User: The target is a DUF1491 family protein from Maritalea: MSRLRSELWVAALVRRLNSVGDFCVVSRKGDKDAGQIWIEIDHLDGRHTLLAPAPANPDATEKEFIARVEAGDGQTVQSRLAKEVEYDPDFWVVSIETRKADLGLKIVSLN

The starting binder is this nanobody: QVQLQESGGGLVQPGGSLRLSCAASGTTIRNNMMGWYRQAPGKERELVASIIDDDNTRYAESVEGRFTISRDNVKNTLYLQMNSLKPEDTAMYYCRDYFYRSWGQGTQVTVSS

A model of the two together, with the target as the first chain:
Amino acid sequence: MSRLRSELWVAALVRRLNSVGDFCVVSRKGDKDAGQIWIEIDHLDGRHTLLAPAPANPDATEKEFIARVEAGDGQTVQSRLAKEVEYDPDFWVVSIETRKADLGLKIVSLN
Amino acid sequence: QVQLQESGGGLVQPGGSLRLSCAASGTTIRNNMMGWYRQAPGKERELVASIIDDDNTRYAESVEGRFTISRDNVKNTLYLQMNSLKPEDTAMYYCRDYFYRSWGQGTQVTVSS
Repeated sequence: MSRLRSELWVAALVRRLNSVGDFCVVSRKGDKDAGQIWIEIDHLDGRHTLLAPAPANPDATEKEFIARVEAGDGQTVQSRLAKEVEYDPDFWVVSIETRKADLGLKIVSLN
Repeated sequence: QVQLQESGGGLVQPGGSLRLSCAASGTTIRNNMMGWYRQAPGKERELVASIIDDDNTRYAESVEGRFTISRDNVKNTLYLQMNSLKPEDTAMYYCRDYFYRSWGQGTQVTVSS
């Protein structure tokens, strides 16, 4: 199974989003090869979204995410991320500020 | 709670050097994007330098070649080495942790006769 290293996947996302005028930075560096990738989004209207990796899906053709916080406040996102450091110190965080609804990220439900 | 405490500012003559420190407590900063910002009176706060790791640093054009950002993970401390200081570098300098979105209280750098 071919797998893009986490560092490269993150770099590509950051480059893509910045090239279209979104603010996007790596706010926390994880393991370069296999670190889990979390994404936080400030929607610039008081709402925030936190995306975590979705459970493995053998049929997936791209990385899948689940929303851990949907349209919540920034403190809720920050508290969840701070807690994750205790469980997994090697995860990445990509921080995004954007008014766009679609960032080209595959978000799935756990229903 | 993450706390950042800057030190090392002061009065220095043009052409002089200073080394700023930012001691972090409440967490380790090893994995976090860190930065130095500055704000002169009546001006907006601006990015001076940022670091995600030893191989990935970024500088404002106005300080490139003169300032060096670095981090000591054992001491949990961020540094800014400032050389060839100019009067235009006079400002309050702030440390930032991007992951925790934390700021220090600042340390004053004054470059003047």

Where do they meet?

Expert: On target strands beside a helix. With each chain numbered sequentially, not by an antibody scheme, binder Asn31 and Met33 in CDR1 pair backbones with target Lys29 and Ser27. In CDR3, Phe99 lies between the target's strands and helix. Binder Asp53 (CDR2) and Arg101 (CDR3) form salt bridges with target Lys29 and Glu40, respectively. Every structure and binding outcome here comes from computation, not experiment.

User: What does R30K do?

Expert: Predicted binding is about the same, so the starting design remains the current lead. Neither side chain at this CDR1 position makes steady contact with the target.

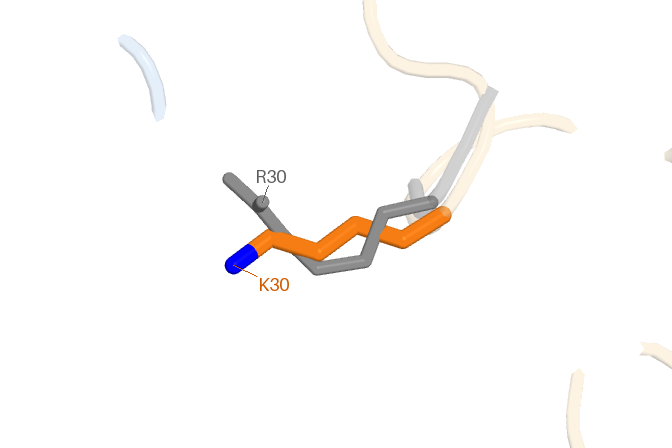
R30K, old side chain gray and new orange, with no target residue (otherwise blue) close enough to draw. Dashes in these pictures mark polar contacts in a single prediction; a bond that most other predictions lack is treated as absent in the text.

User: And N32W/F99W/R101S?

Expert: The modelled interaction gets far weaker, and none is kept. The lead's Asn32 hydrogen-bonds to target Arg28, Phe99 meets a hydrophobic patch, and Arg101 pairs with target Glu40. The variant cannot be placed reliably, so crowding and the missing charge are only possible causes.

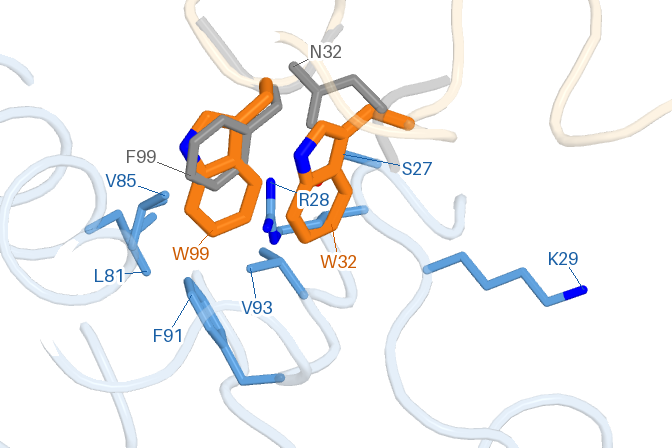
F99W and N32W overlaid on the lead's pose, near target Arg28, Leu81 and Val85.

User: What about R101K?

Expert: It is predicted to boost binding and becomes the current lead. Lysine keeps the salt bridge to target Glu40 without arginine's packing against target Gln78. These contacts do not explain the gain.

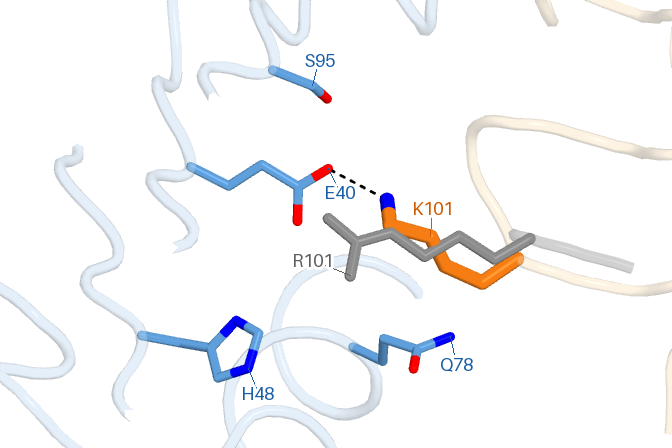
R101K with target Glu40, His48, Gln78 and Ser95.

User: And K101D?

Expert: This step sharply diminishes predicted binding, so lysine stays. Aspartate loses the salt bridge and only grazes target Gln78. Its negative charge probably suits the area around target Glu40 poorly.

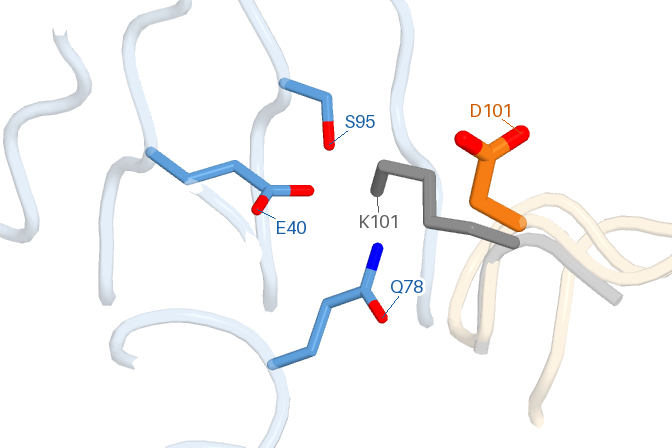
K101D with target Glu40, Gln78 and Ser95.

User: How does N32L/Y98F fare?

Expert: The modelled interaction gets stronger, and both mutations carry forward. Binder Leu32 trades a hydrogen bond for packing against target Arg28, plausibly along its hydrocarbon stretch, and binder Asn31 gains packing against target Lys29. Either ring at 98 merely brushes target Ser27. Neither mutation can be credited alone.

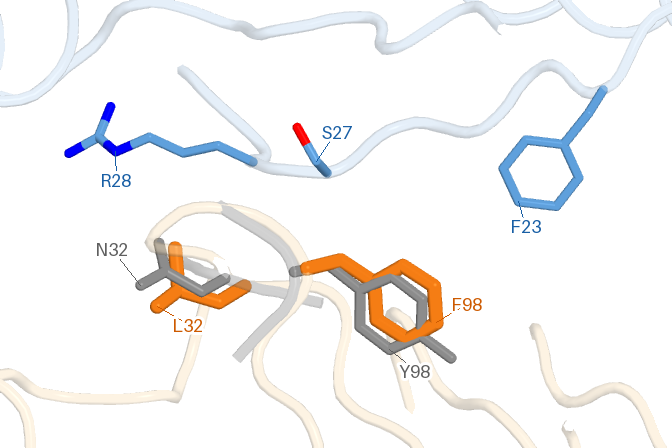
N32L and Y98F with target Phe23, Ser27 and Arg28.

User: What happens with F99Y/Y100Q?

Expert: Binding is predicted to diminish greatly, and the lead stands. Binder residues 99, 100 and 101 lose their packing against target Val85, Ala82 and Gln78, respectively. Added polarity may suit this largely nonpolar helix face poorly.

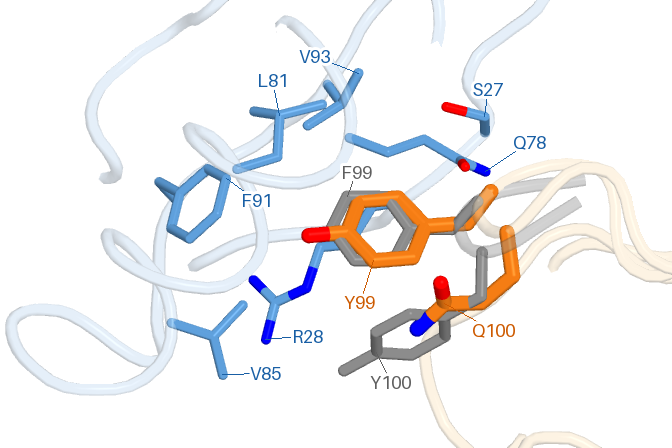
F99Y and Y100Q with target Gln78, Leu81, Val85 and Val93.

User: And Y100W?

Expert: The modelled interaction hardly changes, so Tyr100 stays in the current lead. Tryptophan reaches target Val85 as well as Ala82, and binder Phe98 settles against target Phe23 and Ser27, while binder Lys101 leaves target Gln78. Extra contacts need not bring a gain.

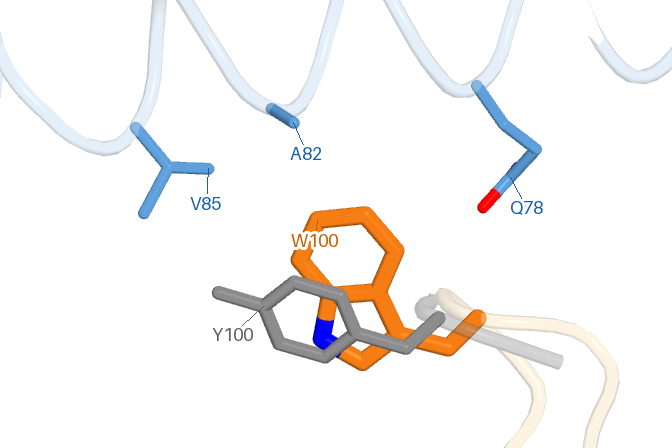
Y100W with target Gln78, Ala82 and Val85.

User: What about R30K/M33L/Y100W?

Expert: Together they are predicted to boost binding, giving a new lead. Binder Leu33 keeps methionine's contacts with target Val25 and Ser27 and adds Val26. Trp100 spans target Gln78, Ala82 and Val85, Phe98 meets target Phe23, and Lys30 has no steady partner. Since R30K and Y100W were each neutral, leucine's fit against the valines may be the difference, though M33L is not isolated.

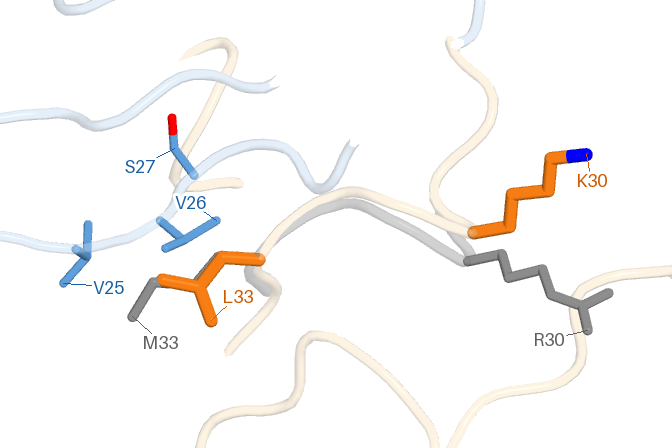
M33L and R30K with target Val25, Val26 and Ser27.

User: What does L32M/L33F/F98P do?

Expert: It makes the modelled interaction much weaker and is dropped. No reliable pose shows what becomes of the contacts with target Arg28, Val25 and Phe23. Phenylalanine might crowd the strand, or proline might distort CDR3.

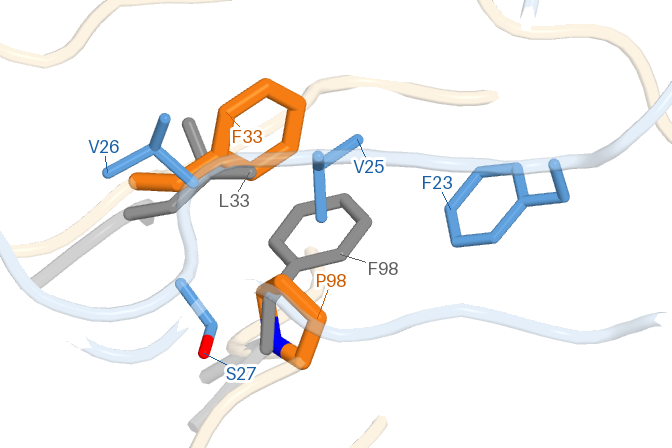
L33F and F98P with target Phe23, Val25, Val26 and Ser27.

User: And L33E/D53E/F98H?

Expert: Predicted binding diminishes steeply, leaving the lead unchanged. Binder Glu33 keeps its backbone hydrogen bond but loses target Val25 and Val26, unlikely partners for a charge. His98 loses target Phe23. Glu53 still pairs with target Lys29 but lies near the like-charged target Glu7. Any of these could contribute.

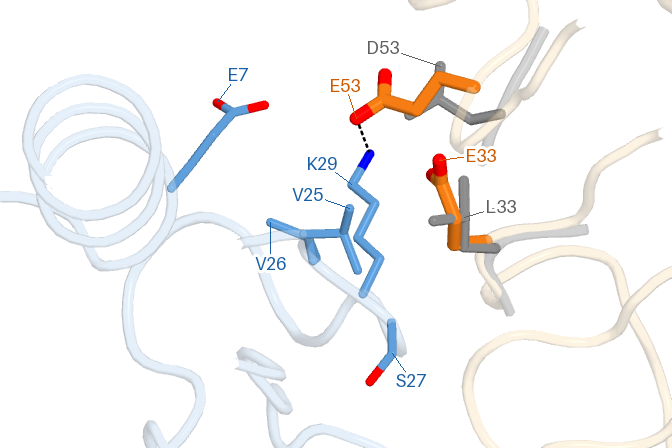
L33E and D53E with target Glu7, Val25, Val26 and Lys29.

User: How about L33N/F99Q?

Expert: The modelled interaction gets far weaker, so neither is kept. In the lead, Leu33 covers target Val25 and Val26, and Phe99 covers target Leu81, Val85 and Val93. Polar amides probably match these surfaces badly, but the variant's placement is too uncertain to tell.

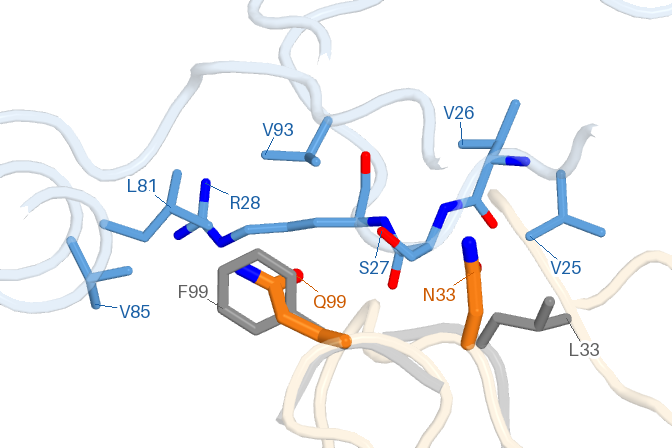
F99Q and L33N overlaid on the lead's pose, near target Val25, Leu81 and Val93.

User: What does D53E do alone?

Expert: Predicted binding holds steady, and Asp53 stays. The salt bridge to target Lys29 survives, although target Glu7 is close and binder Trp100 loses target Gln78. This suggests that the L33E/D53E/F98H loss comes mainly from one or both of its other mutations.

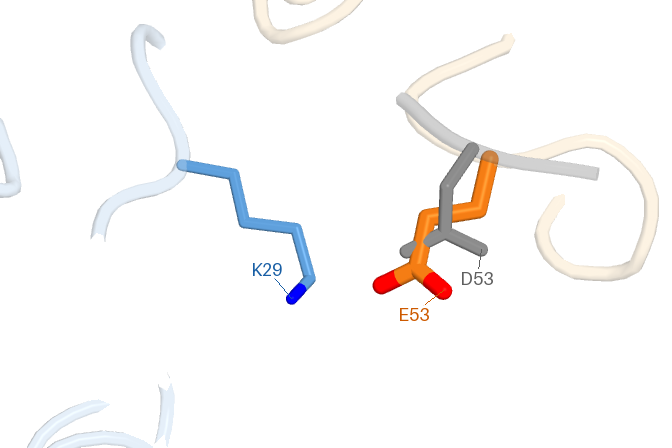
D53E with target Lys29.

User: And K101L?

Expert: This mutation is predicted to diminish binding and is set aside. Leucine cannot form the salt bridge to target Glu40, and binder Phe98 also loses target Phe23. Together with K101D, this argues for a positive charge here.

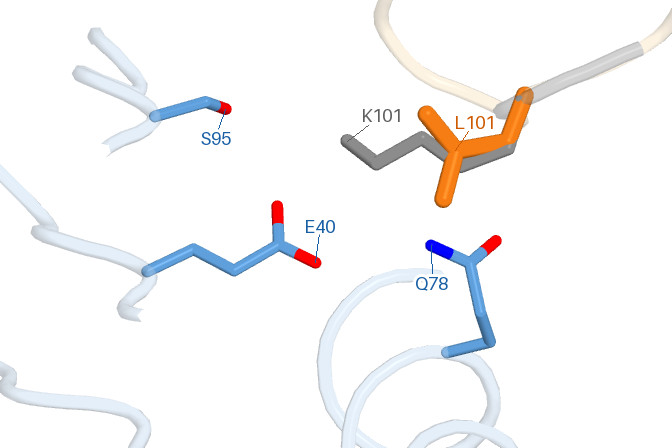
K101L with target Glu40, Gln78 and Ser95.

User: How does L33V/F99V/W100I fare?

Expert: The modelled interaction gets much weaker, and the current lead stays. The variant has no dependable pose, so its contacts are unknown. All three replacements are hydrophobic, but smaller and branched near the backbone, and may fail to reach the strand and helix surfaces that binder Leu33, Phe99 and Trp100 cover.

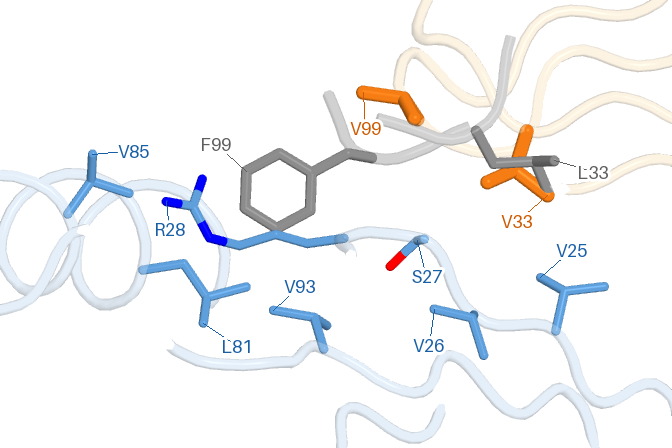
F99V and L33V with target Val25, Val26, Leu81, Val85 and Val93.

User: What comes of L32F/L33A/I52V?

Expert: A weaker modelled interaction, so the lead holds. Binder Phe32 adds target Val85, but Ala33 loses target Val25 and Val26, and Val52 in CDR2 also loses that Val26. Binder Asn31 gives up packing and a hydrogen bond with target Lys29. The shorter side chains may leave the strand poorly covered.

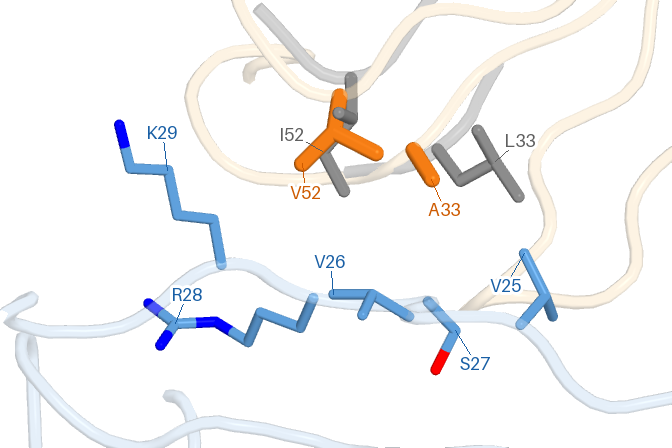
L33A and I52V with target Val25, Val26, Ser27 and Lys29.

User: What about R58D?

Expert: This step leaves predicted binding about level, and Arg58 is retained. Neither residue at this CDR2 position touches the target consistently, which probably explains why reversing the charge matters so little.

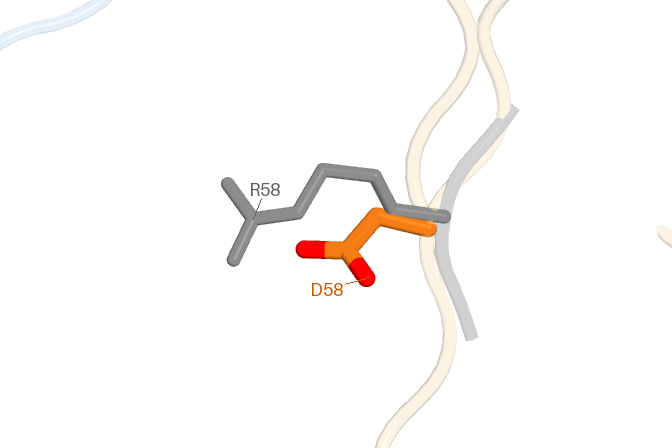
R58D, with no target residue close enough to draw.

User: And F98L/W100G?

Expert: The pair is predicted to diminish binding greatly and is not kept. Binder Leu98 loses target Phe23. Gly100, with no side chain, only skims target Gln78, where tryptophan also covers Ala82 and Val85. Binder Asn31 loses a hydrogen bond to target Lys29 too. Lost aromatic packing is a likely cause, though the two mutations' shares cannot be separated.

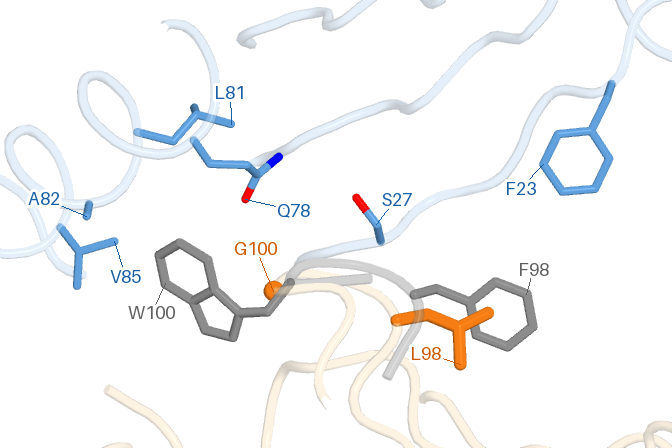
W100G and F98L with target Phe23, Gln78, Ala82 and Val85.

User: Which design comes out best overall?

Expert: The one carrying R30K/N32L/M33L/Y98F/Y100W/R101K. Its modelled interaction is far stronger than the starting design's, and its interface is confidently predicted. Its sequence is: QVQLQESGGGLVQPGGSLRLSCAASGTTIKNLLMGWYRQAPGKERELVASIIDDDNTRYAESVEGRFTISRDNVKNTLYLQMNSLKPEDTAMYYCRDFFWKSWGQGTQVTVSS

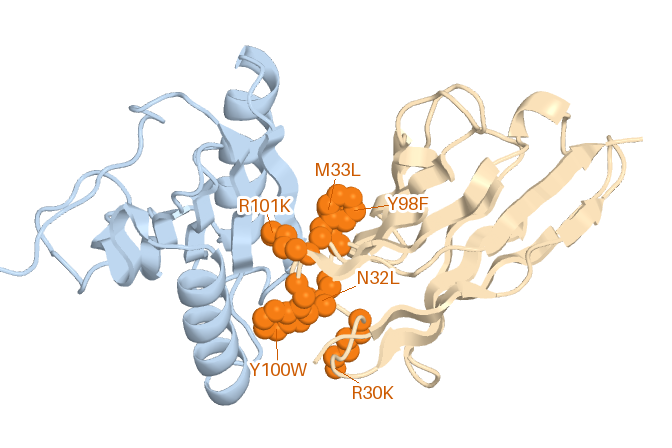
The whole final complex, target pale blue and binder pale orange, with side chains that differ from the start as orange spheres.

User: So what does this target want from a binder?

Expert: Along the target strand, the predictions favor backbone pairing from binder positions 31 and 33, with aliphatic side chains around it: Leu32 against target Arg28, Leu33 over target Val25 and Val26, and Ile52 against target Val26 and Lys29. In CDR3 they favor aromatics: Phe98 against target Phe23, Phe99 among target Leu81, Val85 and Val93, and tryptophan or tyrosine at 100 on the helix. Two charges complete the interface, an acidic residue at 53 for target Lys29 and a positive one at 101, preferably lysine, for target Glu40.

They disfavor an acidic or nonpolar residue at 101. Variants with polar, small or bulkier replacements at 33 and 99, or without an aromatic at 100, also fare poorly, though that evidence comes only from combined mutations. Binder positions 30 and 58 make no steady contact and appear tolerant.